Mutations in a minibinder against a DUF1844 domain-containing protein

The target was a DUF1844 domain-containing protein from a Planctomycetota bacterium.

Target sequence: MAASDPGMPDPADAQPRTMTFLTFLRGLANEALIQFGSIPHPLTGERSVNLPYAAATVEILGILLDKSEGRRTPEEDEYLRTVVKSLGERLAKARAESAGTP

Starting binder sequence: GLRRLLAELERYQRELEKRDPEFAIYLDGEIEVLESMISGPLRVSPEKREKIVRRVEEAIREAKRRLA

Co-folded model of the target and the binder:
């Protein structure tokens, strides 16, 4: 039975497109790029940089990598390892570029 | 229309995933936007839809360039 809770999205009204672990990971990775300012927000077109939020999103991806060990399809495993590595490198580069102000 | 653009994005995302992971991540975002527009719940004005289509077409051209 579907629950209708005012504090939660109604699945029938706000249901995202087919949600899999892979599509969830893709969304998080894209969120990080938006937060890095690497791409504009896809709906507003505005570009901004929020490095603490980008760092948090990369950390979440790393937590998911660890917590889902042994439970991923080959495609999910390859994608998650790739984006954690790539976005982690981007985060390190962004921090190094701002490190002139310790 | 949108379904054709989506199919092209998905193809290029797959081809670029290992070669250019950050660009592939960008394509993932465009894929999500198009999927949401096609099947809901995302509703946008006609003007915003045109901007999104132009941006996706540019992304596809750039994907071709990176694979060349």
């Amino acid at each position: 039975m579907a629950a209708s809770d005012p504090g939660m999205p109604d699945p029938a009204d706000a249901q995202p497109r087919t949600m899999t672990f892979l599509t969830f990971l893709r969304g998080l990775a894209n969120e990080a790029l938006i937060q890095f300012g690497s791409i504009p927000h896809p709906l507003t077109g505005e570009r901004s940089v929020n490095l603490p939020y980008a760092a948090a999103t990369v950390e979440i991806l790393g937590i998911l990598l660890d917590k889902s060990e042994g439970r991923r399809t080959p495609e999910e495993d390859e994608y998650l390892r790739t984006v954690v590595k790539s976005l982690g490198e981007r985060l390190a580069k962004a921090r190094a570029e701002s490190a002139g102000t310790p | 229309g949108l379904r054709r653009l989506l199919a092209e994005l998905e193809r290029y995302q797959r081809e670029l995933e290992k070669r250019d992971p950050e660009f592939a991540i960008y394509l993932d975002g465009e894929i999500e936007v198009l999927e949401s527009m096609i099947s809901g719940p995302l509703r946008v004005s006609p003007e915003k839809r045109e901007k999104i289509v132009r941006r996706v077409e540019e992304a596809i051209r750039e994907a071709k360039r990176r694979l060349a």

All structures and effects on binding described here are computed predictions, not measurements, and may be mistaken.

The first trial combined Ile25Val in the binder's second helix with Lys48Glu in its third, and predicted binding was reduced. The pair shortened a hydrophobic side chain and reversed a charge. Neither the starting binder nor this variant could be placed reliably on the target, so contacts offered no explanation. The starting sequence remained the working design.

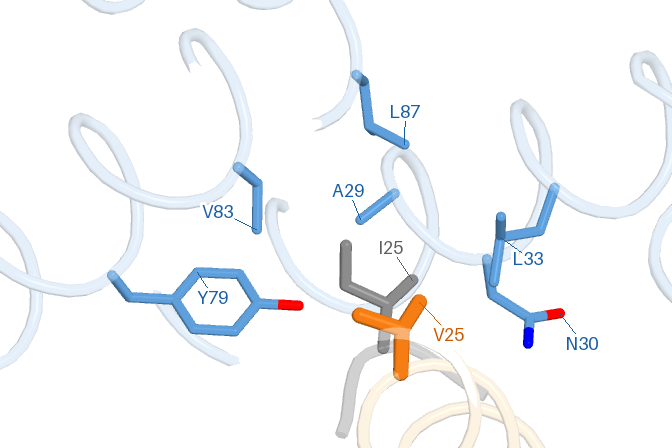
Ile25Val is shown with target residues including Ala29, Asn30 and Leu33, with the old side chain in gray, the new one in orange and the target's residues in blue. Each close-up shows one of several predicted models, with close polar atoms joined by dashes; a bond that most other predictions lack is treated as absent in the text.

Asp28Ser, in the second helix, was next paired with Lys48Glu and was expected to hurt. The binding position was still uncertain. Both pairs had reversed the charge at position 48, but that mutation was not tested alone and could not be assigned the blame. Neither mutation was kept.

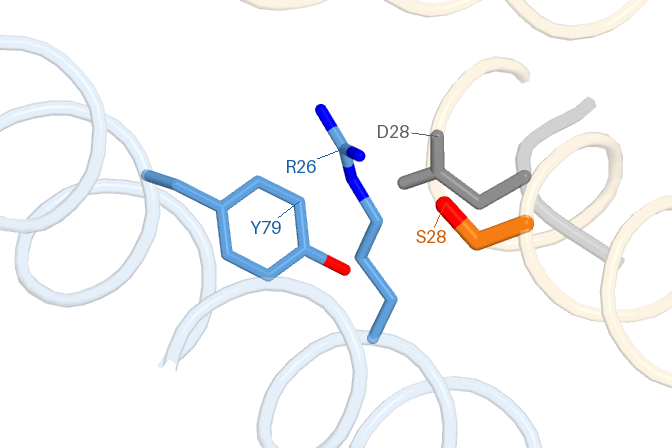
Asp28Ser is shown with target Arg26 and Tyr79.

Glu35Trp left predicted binding essentially unchanged. Exchanging an acid for a large aromatic ring at this point in the second helix did not give the binder a well-defined place on the target, and Glu35 stayed.

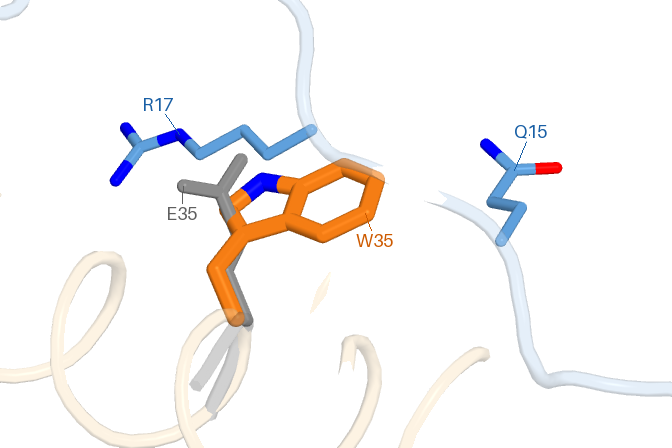
Glu35Trp is shown with target Gln15 and Arg17, the old binder overlaid on the new pose.

With Glu22Lys, a charge reversal near the start of the second helix, predicted binding was reduced. There was no dependable model of the complex before or after the mutation from which to read a cause, and it was dropped.

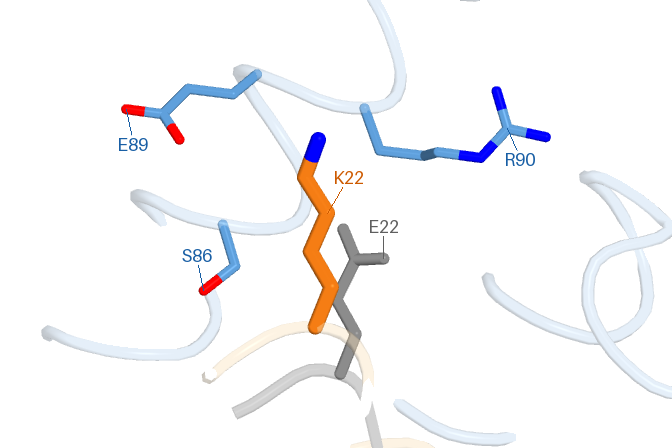
Glu22Lys is shown with target Ser86, Glu89 and Arg90.

Asp28Phe improved predicted binding. The binder now took up a defined position, with the new ring resting against target Thr23, Arg26 and Gly27. Glycine leaves room on the face of a helix, and the nonpolar parts of threonine and arginine can line such a hollow. A phenyl ring probably covered this surface better than the short, charged aspartate could. This variant became the working design.

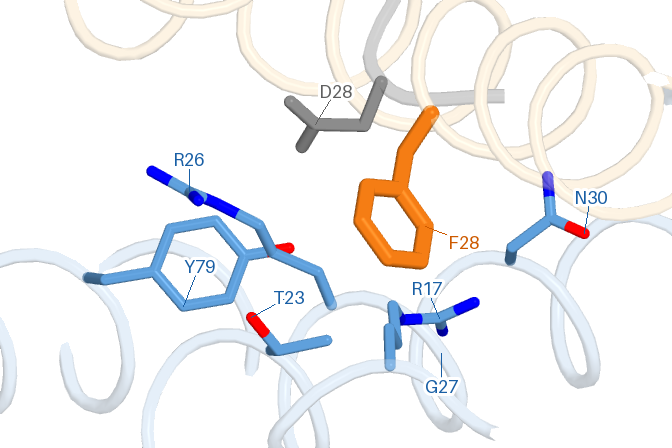
Asp28Phe is shown with target residues including Thr23, Arg26 and Gly27.

Val33Asn, further along the second helix, was expected to hurt. Val33 had lain against Pro42 and Leu43 in a target loop, and with asparagine the binder could no longer be placed with confidence. A polar amide is a poor partner for these nonpolar side chains and is also unfavorable in a helix, and either property could have contributed. Valine was retained.

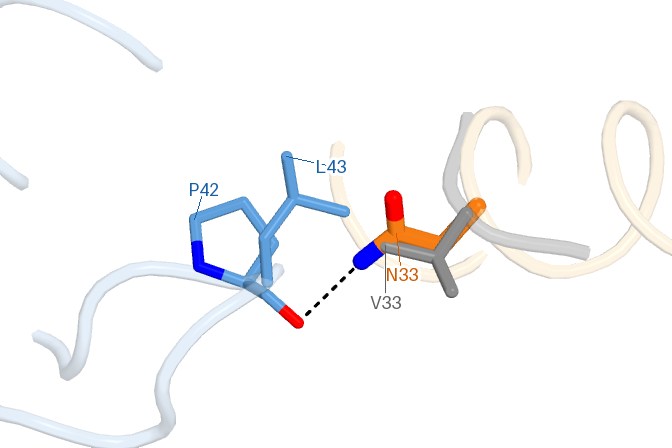
Val33Asn is shown with target Pro42 and Leu43.

Predicted binding was about the same after Arg14His in the first helix. Neither arginine nor histidine made a persistent contact with the target, which suggested that the position contributed little to the interface. The mutation was not adopted.

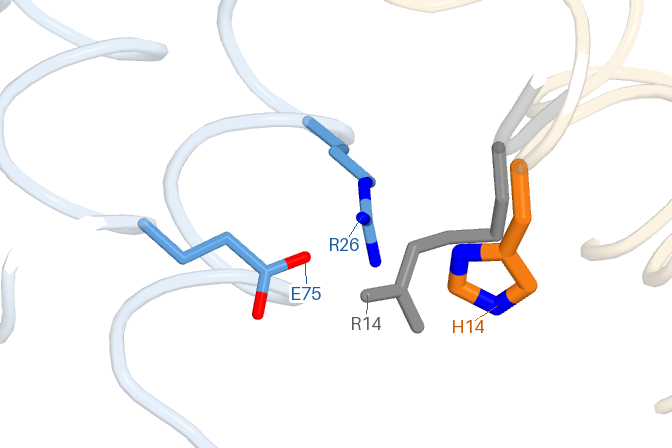
Arg14His is shown with target Arg26 and Glu75.

Pro41Ala, in a binder loop, also left predicted binding unchanged. The proline had touched target Ala14, whereas the alanine had no consistent partner. Elsewhere, binder Glu35 came against target Arg17, while binder Glu32 lost its salt bridge to that arginine. Binder Val33 and Arg55 lost contact with target Leu43 and Pro42, respectively. These shifts did not explain why the outcome held steady. Pro41 was left in place.

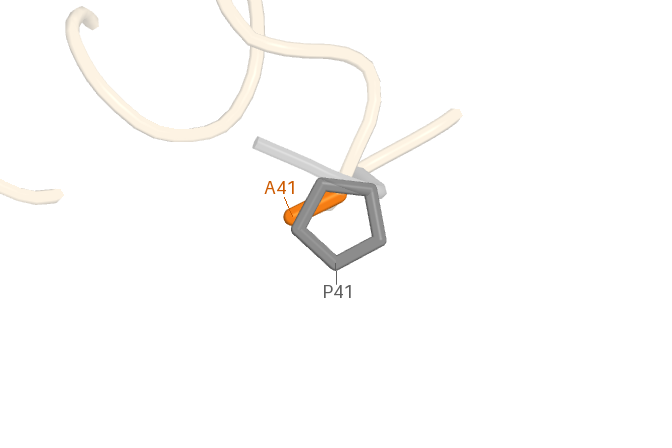
Pro41Ala is shown with the old binder overlaid on the new pose and no target residue near enough to draw.

Lys18Asp, in the first helix, reduced predicted binding. Lys18 had lain against target Glu78 and formed a salt bridge with it, and the aspartate put a negative charge near that same acid. Turning an attraction into a repulsion was the likely cause, and the lysine was kept.

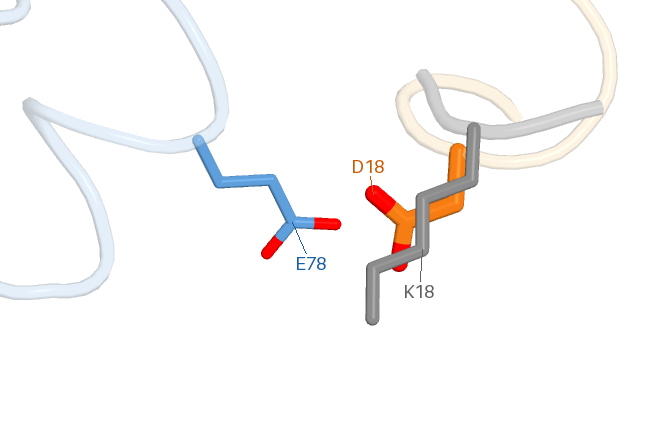
Lys18Asp is shown with target Glu78.

Glu30Phe, in the second helix, greatly improved predicted binding. The glutamate had made no lasting contact, but the phenylalanine sat against target Pro42. The binder shifted, bringing its Tyr26 onto target Pro40. It gave up hydrogen bonds from its Glu22 to target Ser86 and from its Lys48 to the backbone of target Leu43, as well as the salt bridge between its Glu32 and target Arg17. Aromatic rings stack well against proline, and the new contacts with the target loop apparently outweighed these polar losses. The mutation joined Phe28 in the working design.

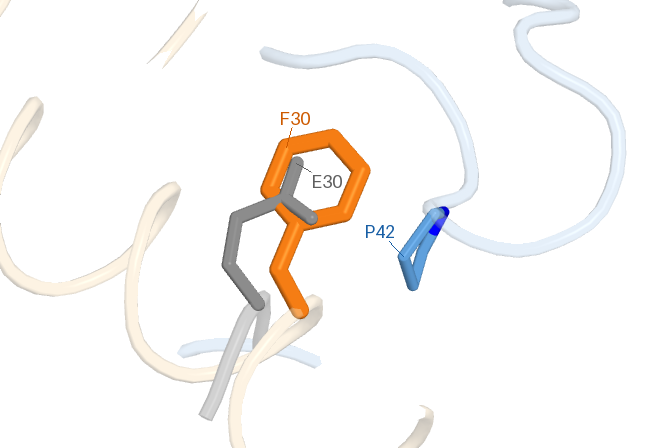
Glu30Phe is shown with target Pro42.

When Phe28Leu was combined with Arg55Ser in the third helix, predicted binding was sharply reduced. Phe28 had covered target Thr23, Arg26 and Gly27, while Arg55 had hydrogen-bonded to the backbone of target Leu43 and touched Gly45. The variant had no reliable binding position. Leucine lacks the broad, flat face of phenylalanine, and serine has little of arginine's reach, so two separate contact sites may have weakened together. Their shares could not be separated, and both mutations were discarded.

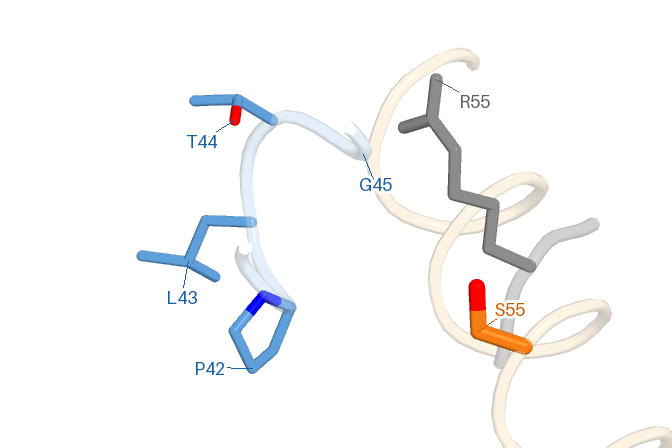
Arg55Ser is shown with target Pro42, Leu43, Thr44 and Gly45.

Arg14Lys made no appreciable difference to predicted binding. In the working design, binder Arg14 now lay near the like charge of target Arg26, whereas the lysine had no regular contact. As with histidine earlier, the identity of this residue seemed to matter little, and arginine stayed.

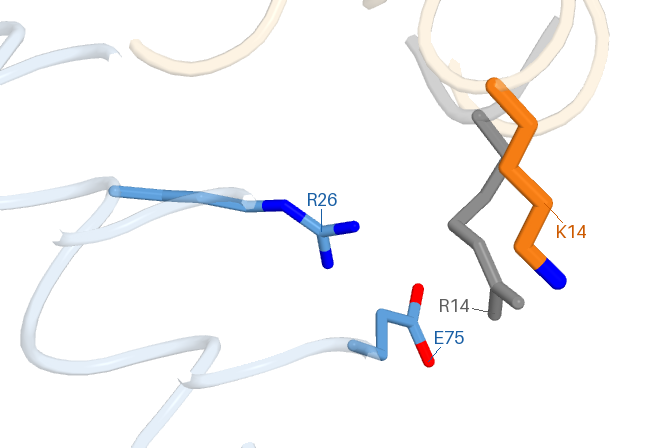
Arg14Lys is shown with target Arg26 and Glu75.

Glu17Asp in the first helix, together with Phe28Glu, was expected to hurt. The shorter Asp17 kept the salt bridge to target Arg26 and remained near the like charge of target Glu75, but lost contact with target Tyr79. Glu28 formed a salt bridge with target Arg17 and touched target Arg26 and Asn30, leaving Thr23 and Gly27 behind. The binder shifted, bringing its Arg3 to target Ala14 and its Ile31 to target Arg17. The new contacts apparently did not make up for those lost at the two positions, and the pair was not carried forward.

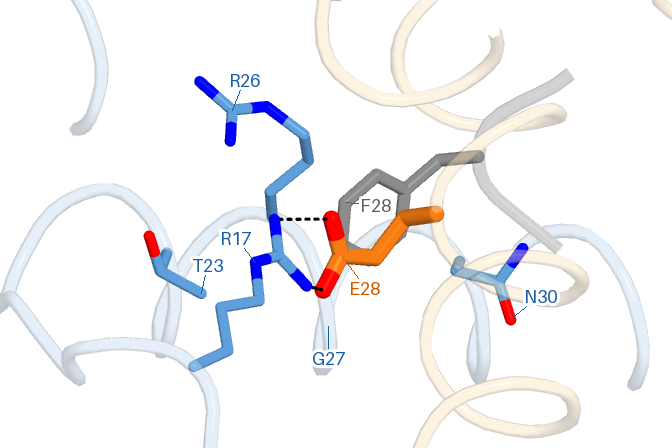
Phe28Glu is shown with target Arg17, Thr23, Arg26, Gly27 and Asn30.

Pro21Ile and Glu32Met, both in the second helix, together improved predicted binding. Pro21 had had no stable partner, whereas isoleucine reached target Tyr79, Thr82 and Val83, a largely nonpolar patch suited to a branched hydrocarbon. Glu32 had only grazed target Gly27 and Asn30, and the flexible, uncharged methionine settled against them. The binder shifted again, and its Glu22 regained the hydrogen bond to target Ser86. Either mutation or both could have supplied the gain, and both entered the working design.

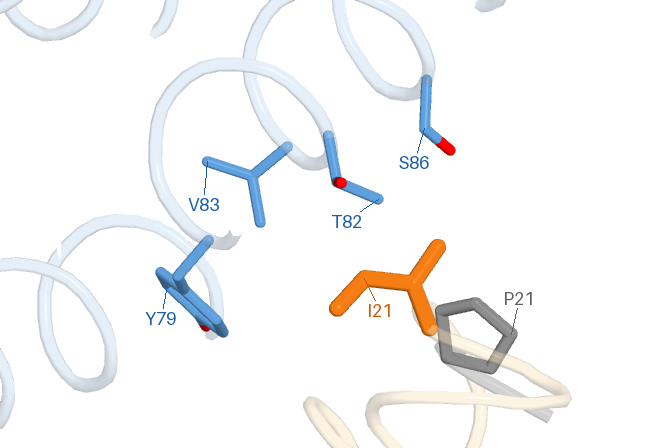
Pro21Ile is shown with target Tyr79, Thr82, Val83 and Ser86.

After Phe30His, predicted binding was effectively unchanged. Histidine lay against target Pro42 as phenylalanine had, suggesting that a flat ring mattered more here than strong hydrophobicity. Binder Arg55 moved along the target loop, exchanging contact with Pro42 and backbone hydrogen bonds to His41 and Pro42 for contact with Gly45 and a backbone hydrogen bond to Leu43. Phe30 was retained.

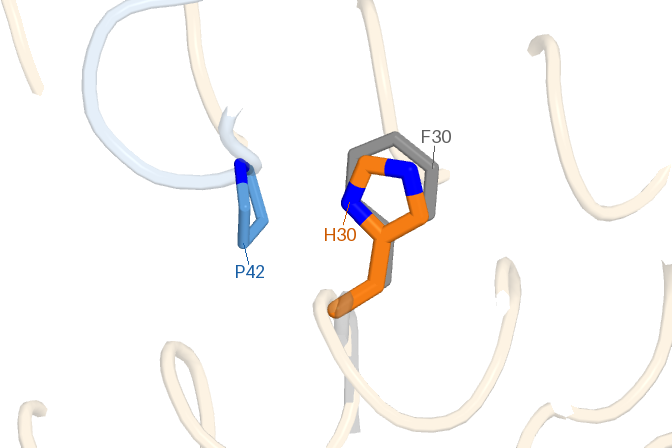
Phe30His is shown with target Pro42.

The combination of Ile21Phe and Phe30Met reduced predicted binding. Phe21 kept the contacts with target Tyr79, Thr82 and Val83 and extended to Ser86, but Met30 only brushed target Pro42. Binder Arg55 also lost its contact with that proline and its hydrogen bond to the backbone of target His41. Loss of the ring at position 30 fitted the earlier results there, although a cost from the bulkier Phe21 could not be excluded. Neither mutation was adopted.

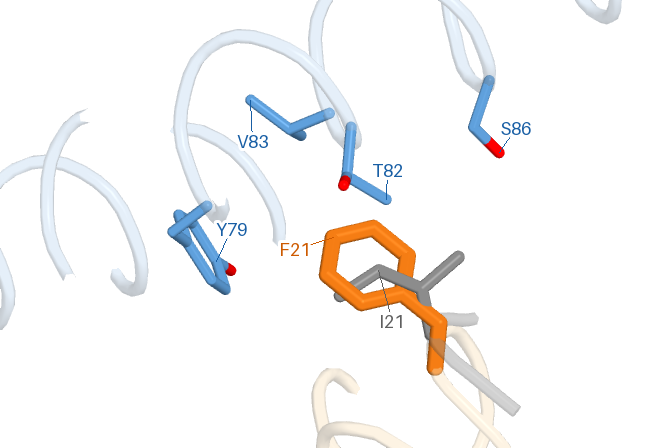
Ile21Phe is shown with target Tyr79, Thr82, Val83 and Ser86.

Arg55Gln left predicted binding much as it was. Arginine had rested on target Pro42 and hydrogen-bonded to the backbone of target His41 and Pro42, whereas glutamine made only glancing contact with the proline. Binder Lys48 gained a hydrogen bond to the backbone of target Leu43, which may have compensated. Arg55 was kept, although it appeared dispensable in this setting.

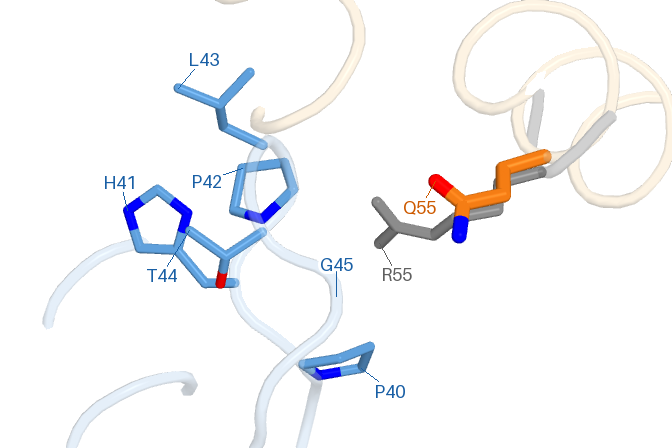
Arg55Gln is shown with the target loop from Pro40 to Gly45.

The best design overall carried Pro21Ile, Asp28Phe, Glu30Phe and Glu32Met. Its predicted binding was greatly improved over the start, and its interface was modelled with confidence.

Final binder sequence: GLRRLLAELERYQRELEKRDIEFAIYLFGFIMVLESMISGPLRVSPEKREKIVRRVEEAIREAKRRLA

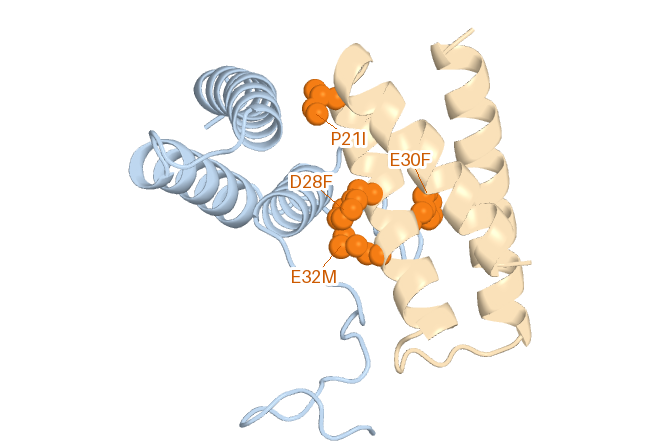
The whole final complex is shown with the target in pale blue, the binder in pale orange and the side chains that differ from the start as orange spheres.

The predictions favored a binder whose second helix laid mostly nonpolar side chains across the target's helices and adjoining loop. The clearest preferences were for phenylalanine at binder position 28, over target Thr23, Arg26 and Gly27, and for a flat ring, phenylalanine or histidine, at position 30 against target Pro42. A small hydrophobic residue at position 33 suited target Pro42 and Leu43. Ile21 against target Tyr79, Thr82 and Val83 and Met32 against target Gly27 and Asn30 were favored as a pair. Binder Ile25 against target Ala29, Asn30 and Leu33, and binder Tyr26 against target Ile39 and Pro40, extended this surface, though neither was tested alone.

Around this core, the final model paired binder Glu17, Glu22 and Glu35 with target Arg26, Arg90 and Arg17, respectively, although Glu35 had been replaceable in the starting design. Binder positions 14, 41 and 55 tolerated the single mutations tried. The predictions argued against an acid at position 18 near target Glu78, lysine at position 22 and asparagine at position 33. They also disfavored the paired mutations that included Lys48Glu or removed the ring at position 28 or 30.